Nanobody variants against the LcrH/SycD chaperone of Variovorax

The nanobody covered a largely helical surface of the type III secretion low calcium response chaperone LcrH/SycD, where aromatic and aliphatic side chains lay among charged ones. All structures and binding changes described here were computed, and none was checked by experiment. Residues were numbered sequentially along each chain, not by an antibody scheme.

Target sequence: MTSLHSGAERAPNVPAAPDAPGNLDTLLRDLQERVRTVTQRLSEPQLNSIYSAAYNLLQQGAPDRAARMFDMLIGLRPDRARYWHAAGICRRRQEEFAIAVEAFGRAFELDPAFLDCGLMQAESMLLMQRRAEAAQVLDRVEAMAREQGNGPAMARAEGLRELIKGPKA

Starting nanobody: QVKLQESGGGLVQPGGSLRLSCASSVPLNIDFSLGWYRQAPGKQRELVAGISGYGFTYYADSVKGRFTISRDDAKNTVFLQMNSLTTEDTAVYYCNAGNDLGGRYPQYWGQGTQVTVSS

Predicted complex (target, then binder):
């Protein structure tokens, strides 16, 4: 932990300067483990309450504040596709399409059956003119939509694919 | 709470046209994907056409080239222009508004409008 991040406030105070050998390293590791253990004890209802509050902020037109709360949820449970999906929506609302693509992509990797994530990823890529990448995402969406028998998702993917072809020749 | 009201259904001859409208009780914006679904007697409800918040349109194969979906957010209305109708298009047509916010918000459905294509 020798890297420094500019300006950001960090976790609660740690004791003493890091140059102290041996005993300080043990203390820092113990503090870090205790913080991790406390944050891992949040219950599912508590996480759902935070999720709901973040969505309320998004509905109130505060996507930047909502994004910070969804980023916190991601830090607590990085394996929850719906947190990455909601973060992507917040970034898309802020027209931060490159970040939205990464968030939707992460959600779609975590849950390949969550086709809305793939569709929103492809839409965000098209808004950035990243046509080749959108086509690759749509291949995955179409394959899963076919497996699910999901006609609406298939139709949406086909519609986006028409835009990838560009102006008709 | 979004309330949707369809209009424009009715009886039409094969080869004819109808224009369906769906008025929303609240402003439509980029957060809403809008669509038309239909249900014929004895069949499951199926997608007809959809339009995303960014204006990307999509259609069921059975209606491509014949139907056109559009939205007018200033009038809080979504439209379905139906041309070259056949008896296979006979169904109750439902307007749908879904929120793209990760499934947190429910899908909203209109009560439906009957379209009958008969000679």
């Amino acid at each position: 932990m020798t890297s420094l991040h500019s300006g950001a406030e960090r976790a609660p105070n740690v004791p003493a300067a890091p140059d102290a050998p041996g005993n300080l390293d043990t203390l820092l590791r113990d503090l870090q483990e205790r913080v991790r253990t406390v944050t891992q004890r949040l219950s599912e209802p508590q996480l759902n309450s935070i999720y709901s509050a973040a969505y309320n902020l998004l509905q109130q037109g505060a996507p930047d504040r909502a994004a910070r709360m969804f980023d916190m949820l991601i830090g607590l449970r990085p394996d929850r596709a719906r947190y990455w999906h909601a973060a992507g929506i917040c970034r898309r609302r802020q027209e931060e399409f490159a970040i939205a693509v990464e968030a939707f992509g992460r959600a779609f990797e975590l849950d390949p059956a969550f086709l809305d994530c793939g569709l929103m990823q492809a839409e965000s890529m098209l808004l950035m003119q990243r046509r080749a990448e959108a086509a690759q995402v749509l291949d995955r969406v179409e394959a899963m939509a076919r497996e699910q028998g999901n006609g609406p998702a298939m139709a949406r993917a086909e519609g986006l694919r028409e835009l990838i072809k560009g102006p008709k020749a | 709470q979004v309330k949707l009201q369809e209009s424009g259904g009715g009886l039409v001859q094969p080869g004819g046209s109808l224009r369906l409208s769906c008025a929303s009780s609240v402003p439509l914006n980029i957060d809403f994907s809008l669509g038309w679904y239909r249900q014929a007697p004895g069949k499951q409800r199926e997608l007809v056409a959809g339009i995303s918040g960014y204006g990307f349109t999509y259609y069921a194969d059975s209606v491509k080239g014949r139907f056109t979906i559009s939205r007018d957010d200033a009038k809080n209305t979504v439209f379905l222009q139906m041309n070259s109708l056949t008896t296979e298009d006979t169904a109750v047509y439902y307007c749908n508004a879904g929120n793209d916010l990760g499934g947190r918000y429910p899908q909203y459905w209109g009560q439906g409008t009957q379209v009958t294509v008969s000679s």

At the outset, the binder's CDR1 lay against target Arg93, CDR2 spanned the region from target Arg92 to Leu163, and CDR3 reached target Tyr55, Ile89 and Met120. Each variant was built on and compared with the working design, the best found up to that point.

Variant 1. T57I in CDR2 and L101Q in CDR3 lowered predicted affinity, and the starting sequence remained the working design. Binder Thr57 had only grazed target Gly159, whereas Leu101 had rested against target Tyr55 and Ile89. The variant could not be placed reliably, so its contacts were unknown. A polar amide may have suited that hydrophobic patch poorly, though the two swaps were not separated.

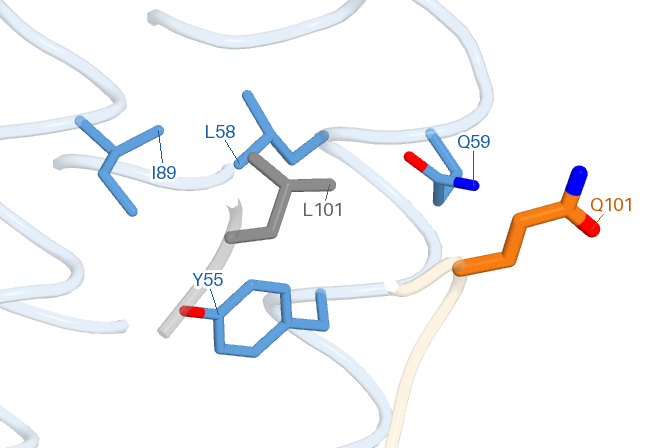
L101Q near target Tyr55, Leu58, Gln59 and Ile89, with the variant laid onto the earlier pose; the old side chain is gray, the new one orange and target residues blue. Each close-up shows one of several predicted models, with close polar atoms joined by dashes; the discussion ignores those that don't recur across predictions.

Variant 2. With S33T in CDR1 and N99D and L101I in CDR3, predicted affinity was far higher, and this became the working design. Binder Asp99 hydrogen-bonded to target Tyr55 and Gln59, where asparagine had made no lasting contact. Ile101 kept the leucine's partners and added target Leu58 and Ala86, while Thr33 only brushed target Arg156. Elsewhere, binder Asp31 gained a salt bridge to target Arg92, and binder Arg104 left target Tyr51 and Ser52 for Asp111. Fuller hydrophobic contact beside new hydrogen bonds was a plausible explanation, but no single swap could be credited.

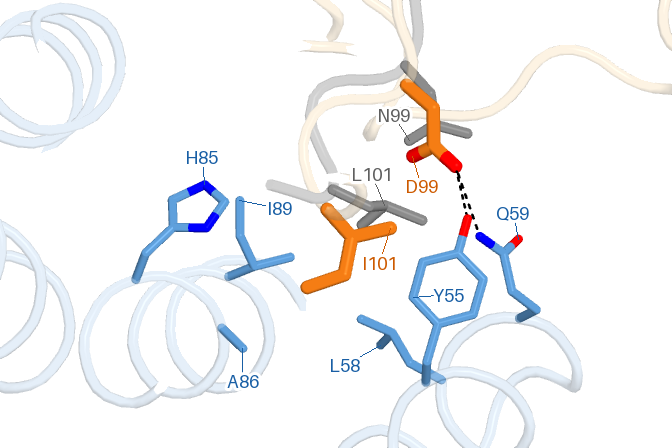
L101I and N99D with target Tyr55, Leu58, Gln59, His85, Ala86 and Ile89.

Variant 3. Y105R in CDR3 was expected to hurt binding and was dropped. The tyrosine had only skimmed target Asp116, and the arginine found no steady partner. Binder Ile101 lost target Ala86 and Ile89, and binder Asp31 lost its bridge to target Arg92. The tyrosine may therefore have helped indirectly, by supporting the loop's shape.

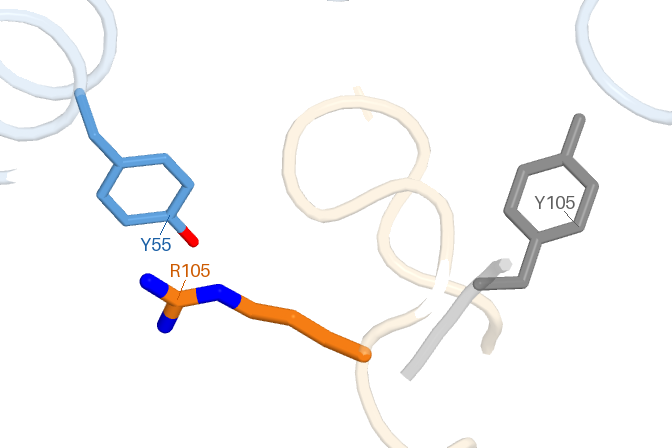
Y105R near target Tyr55, with the old binder laid onto the new pose.

Variant 4. Y54H in CDR2 was predicted to be strongly deleterious and was not kept. Binder Tyr54 had hydrogen-bonded to the backbone of target Arg92 while lying against that residue, Phe97 and Leu127. Histidine still touched Arg92 and Leu127 but lost the hydrogen bond and Phe97, probably because it was too short.

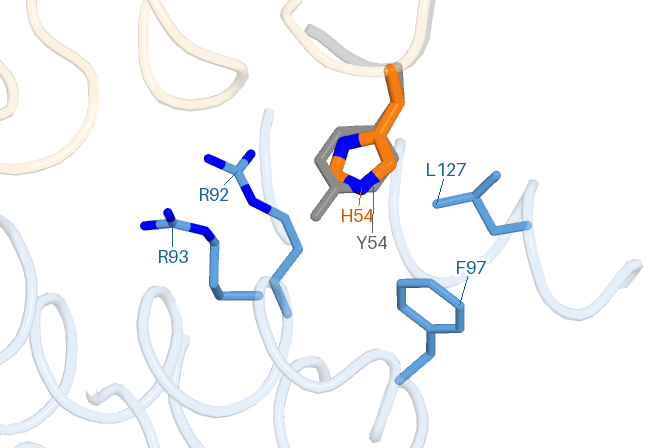
Y54H among target Arg92, Arg93, Phe97 and Leu127.

Variant 5. T33S together with Y54F gave much lower predicted affinity, leaving the working design unchanged. Binder Ser33 brushed target Arg156 just as threonine had. Phe54 preserved the ring contacts with target Arg92, Phe97 and Leu127 but had no hydroxyl to bond with the backbone. Both replacements of Tyr54 thus lost the same hydrogen bond, suggesting that it mattered, although T33S may have contributed here.

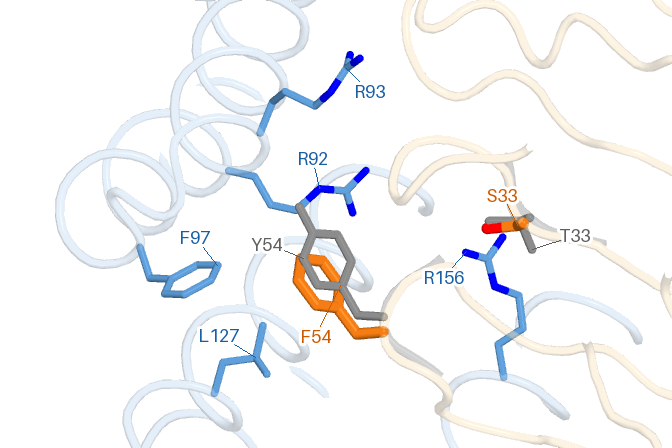
Y54F and T33S with target Arg92, Arg93, Phe97, Leu127 and Arg156.

Variant 6. The pair N29W in CDR1 and D100Q in CDR3 was expected to hurt considerably and was set aside. Binder Asn29 had hardly reached target Arg93, whereas tryptophan lay against Gln59, Gly61 and Arg93 and hydrogen-bonded to the Gln59 backbone. Binder Asp100, however, had made a salt bridge to target Arg92, a backbone hydrogen bond to His85 and contact with Met120, and neutral glutamine kept none of these. That loss probably outweighed anything the tryptophan added.

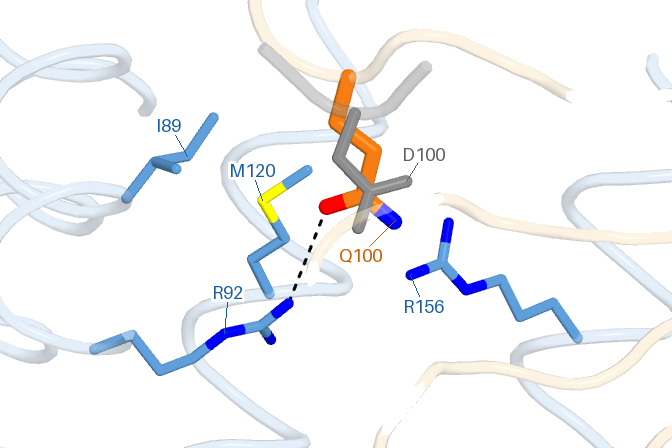
D100Q near target Ile89, Arg92, Met120 and Arg156.

Variant 7. S52T in CDR2 raised predicted affinity and was carried into the working design. Serine and threonine both made only glancing contact with target Glu123 and Arg156. Binder Phe56 lost target Leu126, and binder Arg104 lost its bridge to target Asp111, so the contacts did not explain the gain. The branched side chain may have steadied the loop.

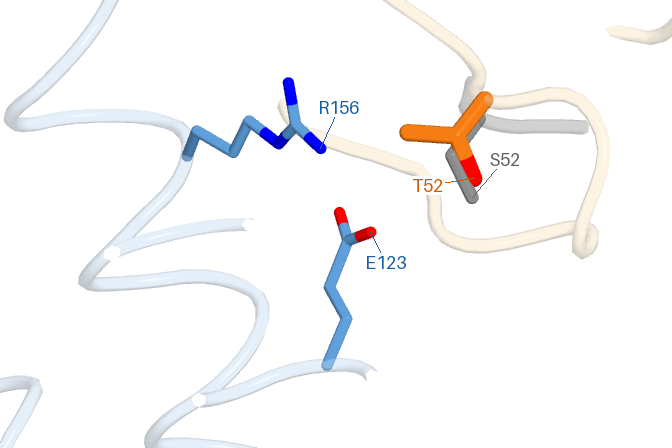
S52T beside target Glu123 and Arg156.

Variant 8. D31R, T33D and I101F were together predicted to be neutral and were not adopted. Binder Asp31 had formed salt bridges with target Arg92 and Arg93, whereas Arg31 put a positive charge against Arg93. Asp33, replacing a marginal contact, took over the bridge to Arg92. Binder Phe101 kept target Tyr55, Ala86 and Ile89, gave up Phe70 and added Tyr51, Leu58 and His85. Gains and losses may have cancelled, and the patch appeared able to hold an aromatic ring.

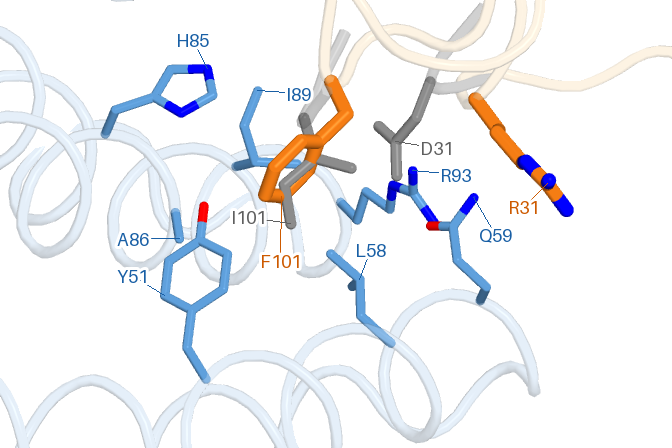
I101F and D31R with target Tyr51, Leu58, His85, Ala86, Ile89 and Arg93.

Variant 9. Predicted affinity fell sharply with Y58L in CDR2 and D100R, and both were discarded. Binder Tyr58 had rested on target Ala155 and Arg156, and Asp100 had paired with target Arg92. No dependable binding geometry emerged for the variant. Repulsion between the new arginine and Arg92 was a likely cause, but loss of the tyrosine ring could also have mattered.

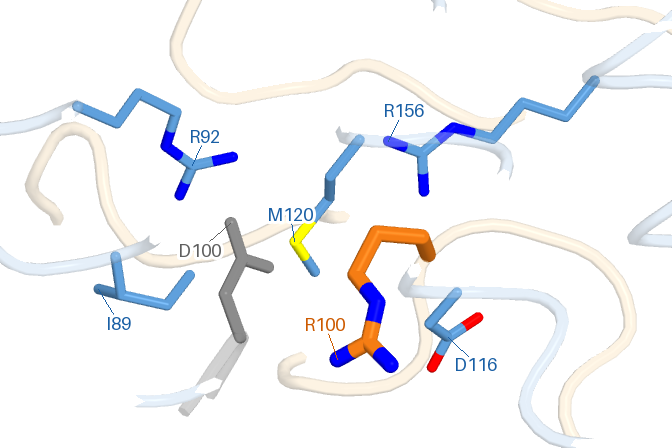
D100R near target Arg92, Asp116, Met120 and Arg156, with the variant laid onto the earlier pose.

Variant 10. D100E alone was predicted to be deleterious, so aspartate stayed. Binder Glu100 retained the interactions with target His85, Arg92 and Met120 and even added a salt bridge to Arg156. The contacts did not account for the decline, though the longer, more flexible side chain may have been costlier to hold in place.

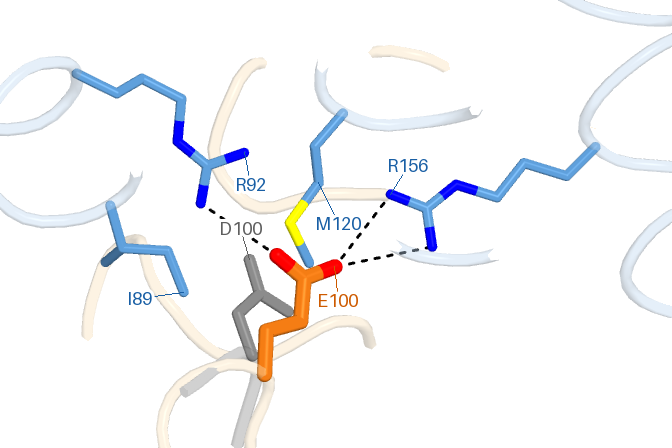
D100E with target Ile89, Arg92, Met120 and Arg156.

Variant 11. Combining D100E, I101L and R104G in CDR3 was expected to hurt, and none was retained. Binder Glu100 kept target Arg92 and Met120, but the backbone hydrogen bond to His85 disappeared. Leu101 exchanged target Phe70 for Leu58, and neither residue at binder position 104 held a steady contact. Binder Asp31 also lost its bridge to target Arg92. Because D100E had been unfavorable alone, the result said little about the other swaps.

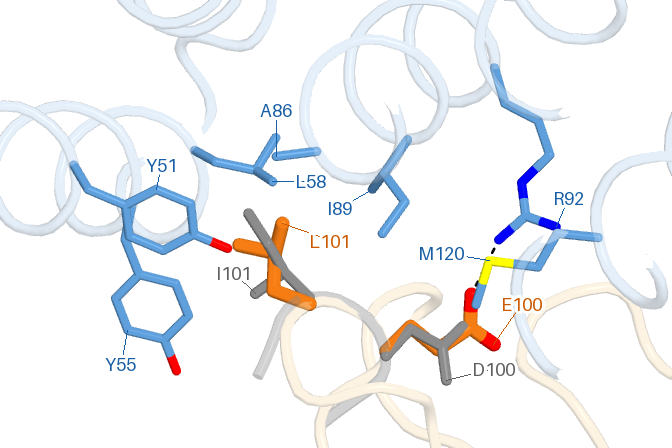
I101L and D100E with target Tyr55, Leu58, Ala86, Ile89, Arg92 and Met120.

Variant 12. F32W in CDR1 left predicted affinity about the same and was not taken forward. Neither ring engaged the target steadily, so the extra bulk apparently had nothing to act on.

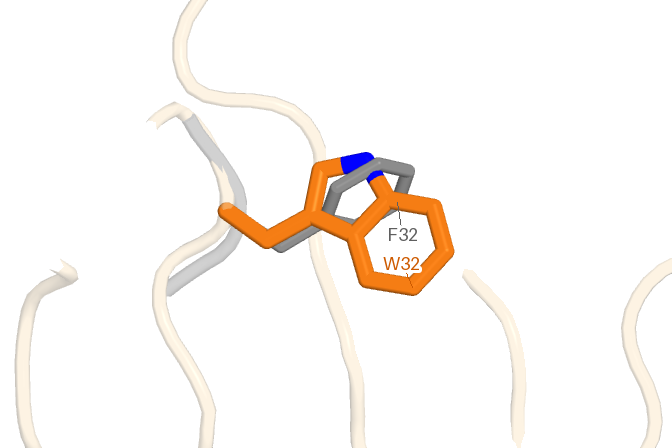
F32W, with no target residue close enough to be drawn.

Variant 13. For Y59R in CDR2 with I101S, predicted affinity was far lower, and the working design stood. Binder Tyr59 had lightly touched target Ala155, and arginine made no stable contact. Ile101 had sat among target Tyr55, Phe70, Ala86 and Ile89, whereas serine reached only Leu58. A small polar residue probably left that patch unfilled, although Y59R may have shared the blame.

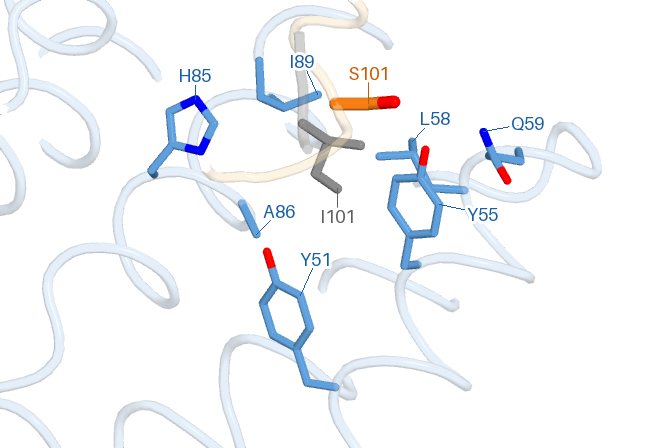
I101S near target Tyr51, Tyr55, Leu58, Ala86 and Ile89.

Variant 14. G98E and G102Y in CDR3 were expected to help, and both entered the working design. Neither glycine had held a steady contact. Binder Tyr102 now lay against target Tyr51 and Tyr55, while Glu98 came close to the like-charged target Asp116. Elsewhere, binder Asn29 hydrogen-bonded to target Gln59, and binder Phe56 regained target Leu126. The added aromatic contact seemed the likelier source of the gain, but neither swap was tried alone.

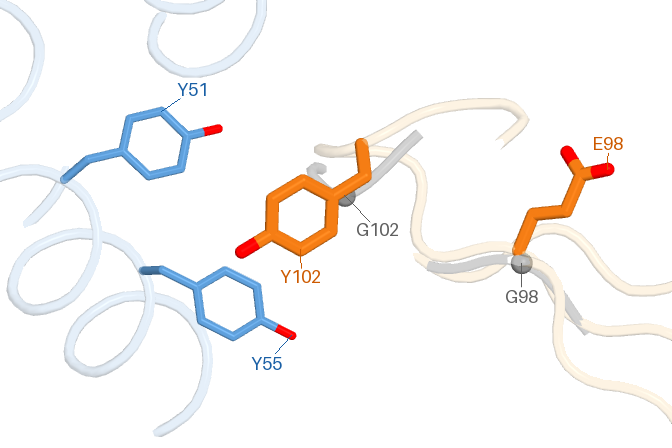
G102Y and G98E, with target Tyr51 and Tyr55.

Variant 15. T33Y with Y59G was predicted to be highly deleterious and was rejected. Binder Thr33 and Tyr59 had only grazed target Arg156 and Ala155, respectively, yet the variant's placement became uncertain. Tyrosine may have crowded a position that had accommodated smaller residues, or glycine may have loosened CDR2.

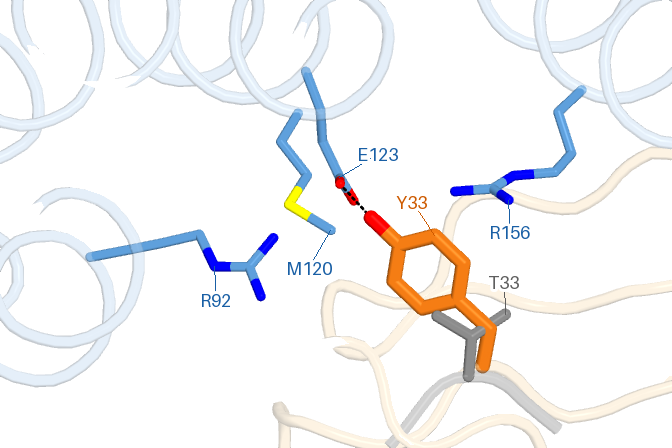
T33Y near target Arg92, Met120, Glu123 and Arg156.

Variant 14 was the best design overall, carrying S33T, S52T, G98E, N99D, L101I and G102Y. Its interface was modelled with confidence, and its predicted affinity was far higher than that of the starting nanobody.

Final nanobody: QVKLQESGGGLVQPGGSLRLSCASSVPLNIDFTLGWYRQAPGKQRELVAGITGYGFTYYADSVKGRFTISRDDAKNTVFLQMNSLTTEDTAVYYCNAEDDIYGRYPQYWGQGTQVTVSS

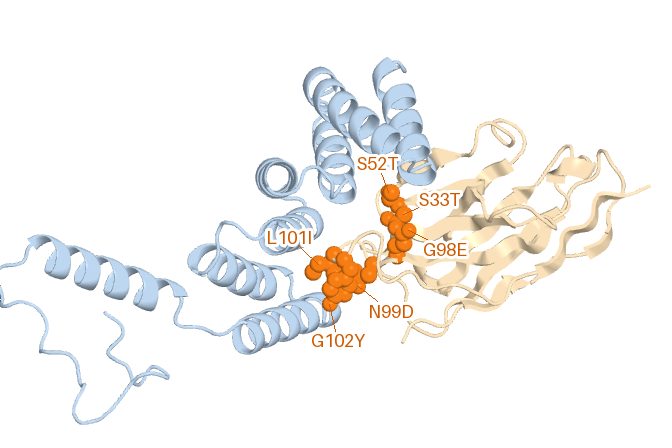
The whole final complex, with the target pale blue, the binder pale orange and side chains that differ from the start as orange spheres.

On this target, the predictions favored a sizeable hydrophobic residue, such as isoleucine, at binder position 101 against target Tyr55, Phe70, Ala86 and Ile89. The best design flanked it with Asp99, hydrogen-bonded to target Tyr55, and aromatic Tyr102 against target Tyr51 and Tyr55. Around target Arg92 and Arg93, they favored acidic partners, as at binder position 31 and especially 100, where aspartate outperformed glutamate. They also favored tyrosine at binder position 54, with its hydrogen bond to the target Arg92 backbone, and threonine over serine at 52. Binder Phe56 and Tyr58 covered the target surface around Leu127, Leu160, Leu163, Ala155 and Arg156, though neither was varied alone.

The predictions argued against replacing binder Tyr54 with histidine or Tyr105 with arginine. With less certainty, since the swaps came in combinations, they also argued against polar residues at binder position 101, neutral or positive ones at 100, a large ring at 33, and loss of the tyrosines at 58 and 59.